# Editing a nanobody against 3-dehydroquinate dehydratase

The starting design is a nanobody modelled against 3-dehydroquinate dehydratase from Dermabacter. Nothing here was made or tested: structures and binding effects alike are computed.

Target: MTTGVMIGEVSLGEGHRTAIIAPVLGSSVSELSDQAVQAREAPVDILEVRLDHLLGEADVPFAQAEAAIMDALRAVRASAPSHPLLATIRTASEGGTWSVTDDVYAELLSAIAKSGLAEALDVEIARHPAAISSVLEATEASGIPVVLSRHYFEATPPREAMLAMLEYMTTLAPPQRAIAKLAVMPQCPEDVLALLSASLDAKKRLERPLITIAMGHLGRVSRLAGEVFGSDASFATVGPQSAPGQLSASTLAIVLDR

Starting design: QVQLVQSGGGLVQAGGSLRLSCAASVRTFSNFDLGWYRQAPGKQRELVADILPGGLPIYADSGKGRFTISRDNAKNTVYLQMNRLKPEDTAVYYCHADNPLNGGENAWGQGTQVTVSS

This is the structural model for those sequences.
């Protein structure tokens, strides 16, 4: 039996249907609140609060960044009080908007973990191991799960590399708190098959919650077929897309028979 | 546009060690995933090890325990230290570089033969 992970009251893993995660994005707290209201009315299970767009592309002093992040999380909570929140700072090195040092990244994520404002935290595993360890210690102390993530916006790694990466991700936190996330950009249909194959094999071997995504138009099948190929969540829009190829929440809900 | 030049292979007795090197020509080497793969005759290319931009190594089953991947960003070089070699390790070894934000910079090295005699 796959070890399940709880994000708030939402269970991911064996015995649970694919969760629908709606990203909320914006360069202001009011934009995030507006999207949270839209997401509250949509057939979605979890809100991902994309915090990187608040910070822009320029360096922001730490205190200003921390305050903006906490204000945003509070506003989304107020606008959608029944939905658990996945807090995500998607950095420029992984296809987001904010350039940040490993130390600042780790400090901000640790602050979020300690704040009690989010039910899960996305952690980019390509960063320096000391920074990752610092964040993981904070999330362990706070008892919240982590989405351990890697993104390839212009290519798909070989199948074995994807499988090894998913395996490694699941070792970074206790089983009850570890979710492995891998998103890749297929350049051909064979890349989609490689992603789906790695996902299915990882699901059988690891018995842990996974989120595996082939992005773009070509990879849309991966967002729909998680129940077959082992992806325990799928991202869907209620506003602008946060990654290429996302479908609307209403479309995804229909496909998943909700 | 990315050139990967490998060195360090050859013939070695079982139980011996080799270190493979792979040098890259890019300005942003520190942002790459780097890896070593191998291909034995008649078999598909398989992952041995990857190393992430932050320095975190990831080993496939074939690379665990006896092999160590490392990177030196100042020299734009990735290494594979192979210890306690077995005849089953005989293969052509390839380095691979993957820029997750620019697929045009993805590249394979030319291949280095490693032969382990019994």

Numbering runs sequentially along each chain, without an antibody scheme. In the binder's CDR1, Asp33 meets target Arg150 and Tyr152. CDR2 lies between the target loop around Ala126 and the helix bearing Tyr168, while CDR3 follows target Tyr152 to Glu154. The framework joins in too: Tyr37 rests on target Pro158, and Lys64 forms a salt bridge with target Glu167.

## 1. I58D

I58D is expected to weaken the complex greatly. In CDR2, Ile58 lies against Ala164, Met165 and Tyr168 of the target helix, whereas the variant finds no reliable pose. Burying a carboxylate on this largely nonpolar patch probably costs water contacts that nothing replaces.

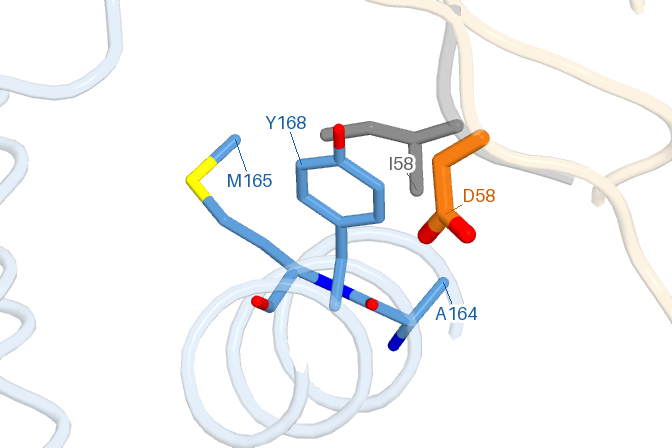
I58D laid onto the earlier pose, with the old side chain gray, the new one orange, and target Ala164, Met165 and Tyr168 blue. Each close-up shows one of several predicted models, with close polar atoms joined by dashes; the description keeps to bonds found in a majority of the models.

## 2. P100I and G103H

Grafting P100I and G103H onto the running best, still the starting design, sharply loosens its predicted grip. In CDR3, Pro100 rests on target Tyr152 and makes main-chain hydrogen bonds with target Phe153 and Glu154. The backbone of binder Gly103 also bonds to that glutamate. The variant cannot be placed with confidence, perhaps because replacing proline or glycine reshapes the loop.

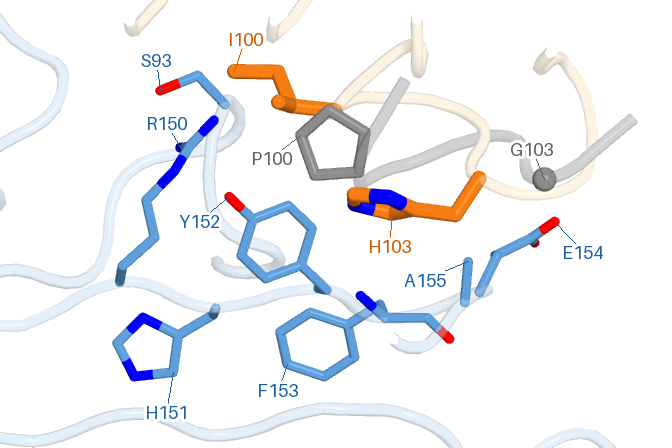
P100I and G103H on the earlier pose, near target Tyr152, Phe153 and Glu154.

## 3. D50L and L52R

Once D50L and L52R are made, the binder is predicted to grip far more loosely than the running best. In CDR2, Asp50 only grazes target Ala161, while Leu52 nestles against target Ile125 and Ala126. No dependable pose emerges. Arginine may suit those nonpolar neighbours poorly, though either edit could be responsible.

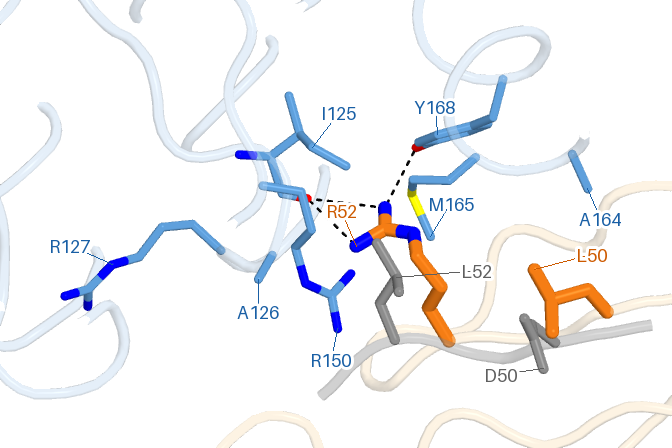
D50L and L52R near target Ile125, Ala126 and Met165.

## 4. G54A and P57L

G54A with P57L seems to hurt predicted binding badly. Gly54 joins CDR2 to target Ala126 through a hydrogen bond between backbones, and binder Pro57 just brushes target Tyr168. The variant's placement is uncertain. The turn may need glycine's flexibility, proline's rigidity, or both.

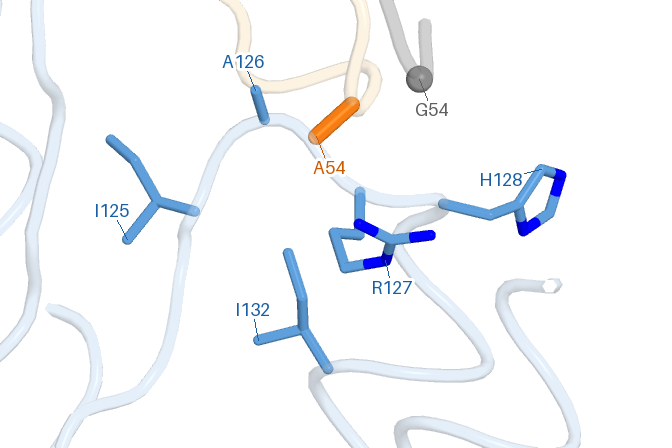
G54A on the earlier pose, beside target Ala126 and Arg127.

## 5. L52F

Note that L52F is expected to leave the complex much weaker. Binder Leu52 fits against target Ile125 and Ala126, but phenylalanine yields no convincing arrangement. Both side chains are hydrophobic, so size and shape probably matter here.

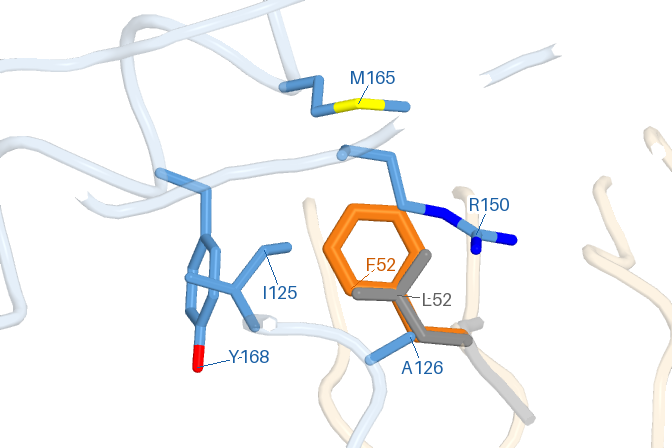
L52F among target Ile125, Ala126, Met165 and Tyr168.

## 6. D33E

Putting D33E into the running best greatly loosens its modelled grip. Binder Asp33 forms a salt bridge with target Arg150, and both touches and hydrogen-bonds to target Tyr152. Glutamate keeps the charge, yet gives no trustworthy pose. Its extra methylene may push the carboxylate out of line with these partners.

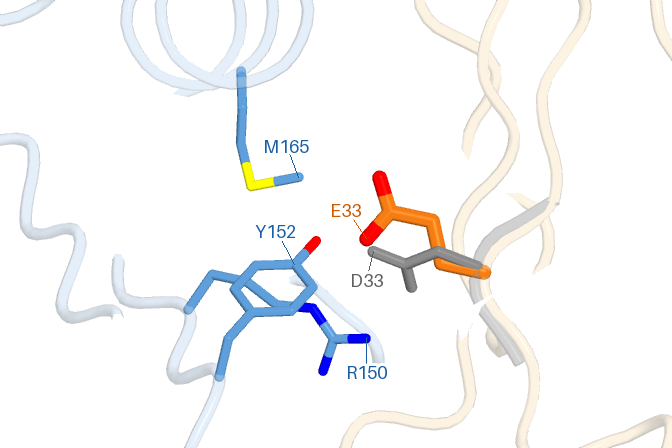
D33E on the earlier pose, with target Arg150, Tyr152 and Met165.

## 7. N102H

With N102H made, the binder is predicted to grip about as tightly as the running best. Old and new CDR3 side chains alike only skim target Glu154, suggesting little is at stake. Binder Glu46 no longer sits near the like-charged target Glu160, without evident benefit. The edit is not kept.

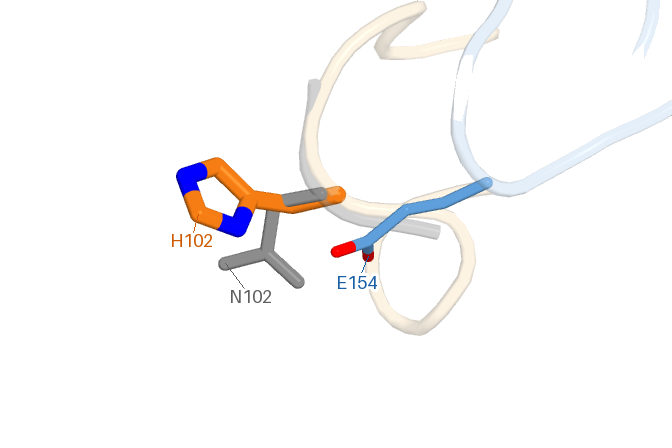
N102H beside target Glu154.

## 8. D33P and P100M

The pair D33P and P100M appears very damaging to computed binding. The first edit removes the carboxylate facing target Arg150, and the second removes the ring resting on target Tyr152. Either loss, or a changed backbone shape, could explain why the variant has no clear docking position.

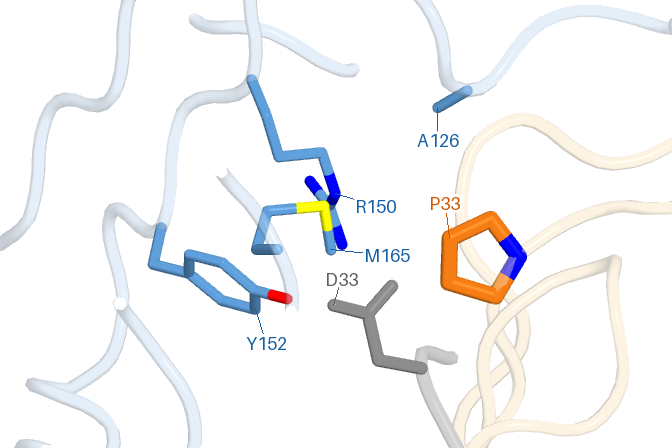
D33P near target Arg150 and Tyr152.

## 9. G54L and I58R

G54L and I58R are expected to weaken the complex severely. Leucine adds bulk where binder Gly54 bonds to target Ala126, and arginine brings charge where binder Ile58 covers the target helix. Without a reliable pose, crowding and charge burial remain conjectures.

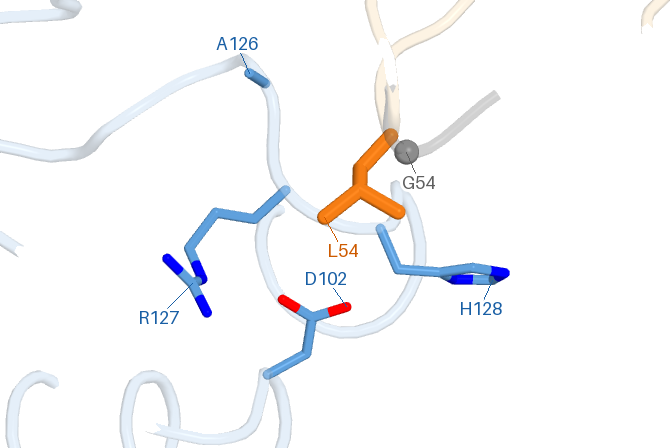
G54L on the earlier pose, near target Ala126, Arg127 and His128.

## 10. P53R and P100L

Adding P53R and P100L to the running best markedly loosens its predicted grip. Binder Pro53 leans on target Ala126, as binder Pro100 does on target Tyr152. The new contacts cannot be established. Each proline may stiffen its loop as well as supply packing surface.

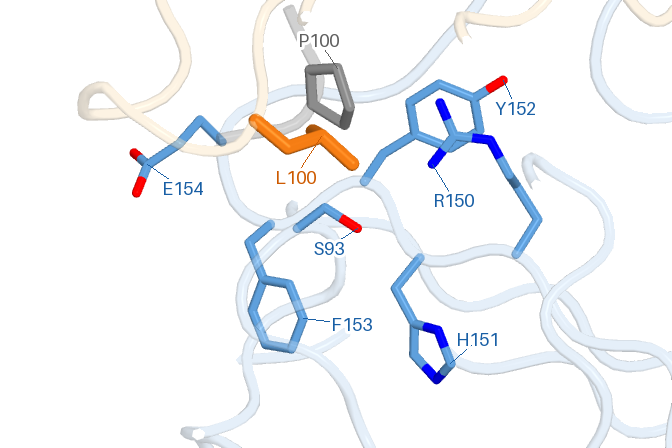
P100L near target Tyr152, Phe153 and Glu154.

## 11. D33K and L101V

Once D33K and L101V are made, the modelled grip is far looser than that of the running best. Lysine reverses the charge facing target Arg150, while valine shortens the CDR3 side chain touching target Ser93. Repulsion is a plausible cause, but the pose is unresolved and neither edit is tried alone.

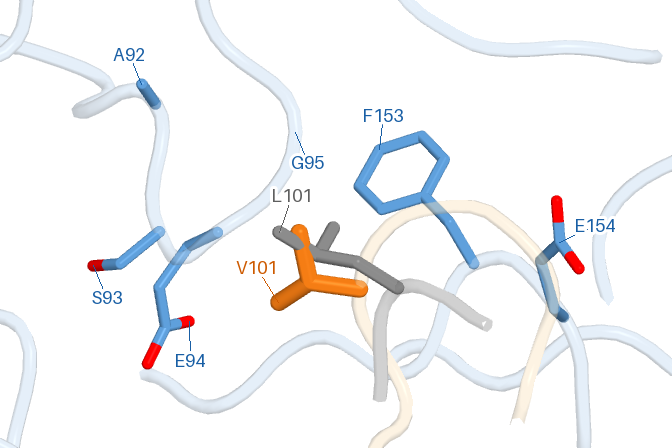
L101V on the earlier pose, near target Ser93 and Phe153.

## 12. L56N

L56N seems to help predicted binding greatly. In CDR2, Leu56 lies against target Pro129 and Tyr168. Asparagine keeps that packing and adds hydrogen bonds to the backbone of target Ile125 and Arg127, while binder Leu52 gains contact with target Met165. The amide probably satisfies main-chain groups that leucine cannot. This variant becomes the running best.

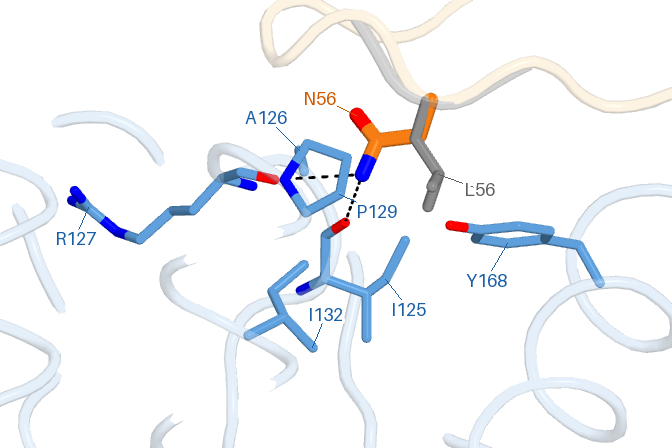
L56N with target Ile125, Arg127, Pro129 and Tyr168.

## 13. L101R and G103R

L101R and G103R are expected to weaken the complex. Binder Arg101 touches target Ser93, as leucine does. Binder Arg103 trades glycine's backbone bond to target Glu154 for packing and a hydrogen bond with target Gln187, and binder Pro100 regains its main-chain bond to target Glu154. These contacts do not explain the decline, and the pair is set aside.

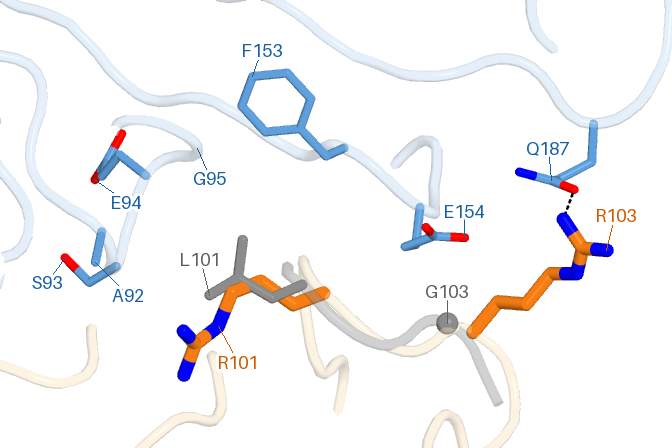
L101R and G103R near target Ser93, Glu154 and Gln187.

## 14. G103R and G104S

Grafting G103R and G104S onto the running best improves its predicted grip. This time binder Arg103 keeps the backbone bond to target Glu154, lies against it, and both touches and hydrogen-bonds to target Gln187. Binder Gly104 grazes that glutamate, whereas serine makes no lasting contact. Binder Pro100 again recovers its bond to target Glu154, and binder Asp61 is no longer near the like-charged target Glu167.

Arginine may help by extending the interface while the backbone stays engaged, but its companion edit differs from trial 13, so the credit cannot be divided. Both edits are carried forward.

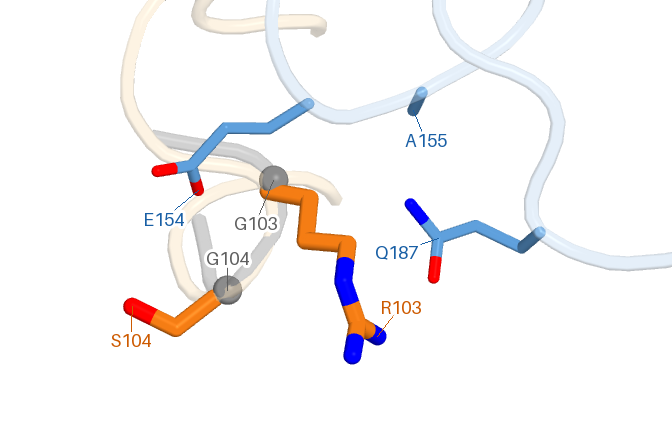
G103R and G104S with target Glu154, Ala155 and Gln187.

## 15. I58V and D98I

Once I58V and D98I are made, the binder is predicted to grip more tightly than the running best. Binder Val58 keeps target Ala164 and Tyr168 but gives up Met165. In CDR3, Asp98 touches target Tyr152, whereas Ile98 settles on target Ala155 and Pro157. Binder His96 and Trp108 now reach target Pro158, and binder Arg103 exchanges its backbone bond to target Glu154 for a salt bridge. Binder Leu52 and Leu101 lose contact with target Ile125 and Phe153, respectively.

Better nonpolar coverage of the target's proline-bearing loop may outweigh the losses, though neither edit is isolated. Both join the running best.

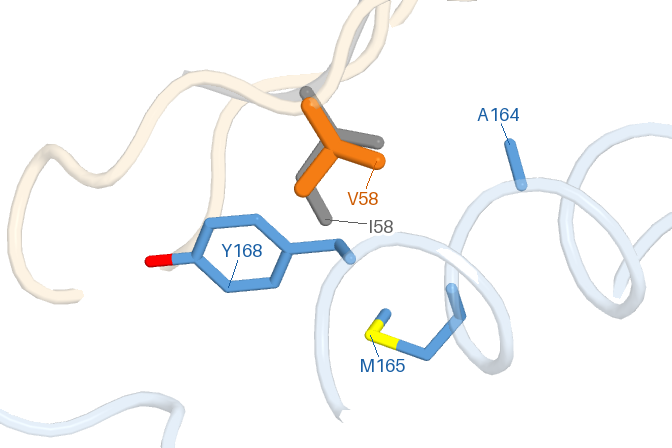
I58V beside target Ala164, Met165 and Tyr168.

## 16. N56S and I98P

N56S with I98P seems to hurt modelled binding severely, leaving no credible pose. Serine may be too short to copy the bonds from binder Asn56 to target Ile125 and Arg127. Proline may distort CDR3 where Ile98 meets target Ala155 and Pro157. Neither edit is kept.

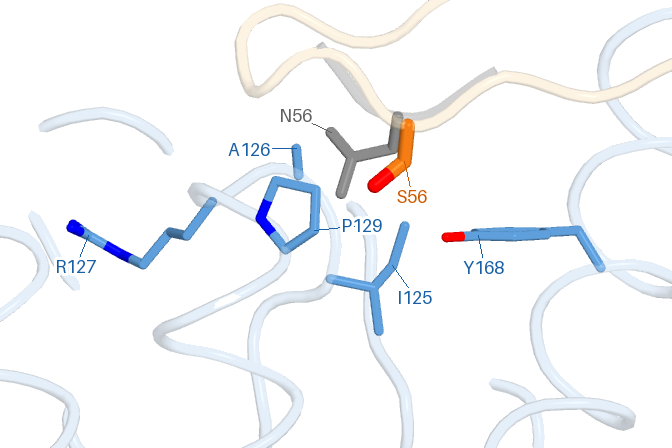
N56S on the earlier pose, near target Ile125, Arg127 and Pro129.

## 17. D33S and R103Y

D33S and R103Y are expected to weaken the complex greatly. They remove the charges that pair binder Asp33 with target Arg150 and binder Arg103 with target Glu154. The variant cannot be positioned reliably, plausibly because hydroxyl groups are poor substitutes for those charges. The running best stands.

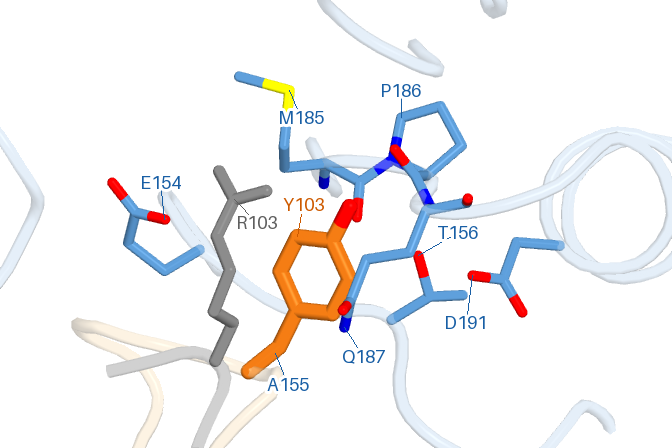
R103Y on the earlier pose, near target Glu154 and Gln187.

## What the target wants from a binder

The overall best carries L56N, I58V, D98I, G103R and G104S, and is predicted to bind far better than the start, with a confidently modelled interface.

Final design: QVQLVQSGGGLVQAGGSLRLSCAASVRTFSNFDLGWYRQAPGKQRELVADILPGGNPVYADSGKGRFTISRDNAKNTVYLQMNRLKPEDTAVYYCHAINPLNRSENAWGQGTQVTVSS

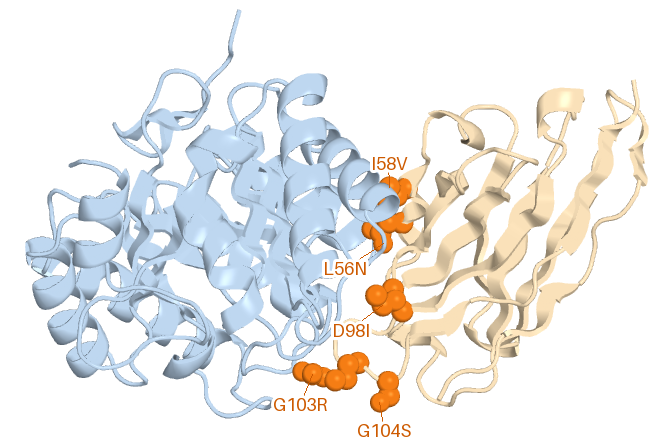
The final complex, with the target pale blue, the binder pale orange and side chains that differ from the start as orange spheres.

The predictions favor aspartate at binder position 33, facing target Arg150 and Tyr152. In CDR2 they favor leucine at 52, asparagine at 56 to bond with the target backbone, and a compact hydrophobic side chain at 58 against the helix.

In CDR3, on the evidence of paired edits, they favor isoleucine at 98 against target Ala155 and Pro157, and arginine at 103 near target Glu154, accompanied by serine at 104. They also favor keeping binder Gly54 and Pro100, whose backbones bond to the target, although these too are only changed alongside other residues.

The clearest things to avoid are a negative charge at 58, a bulky aromatic ring at 52 and a longer acid at 33. Matching charge or hydrophobicity appears insufficient on this surface unless length and shape match too.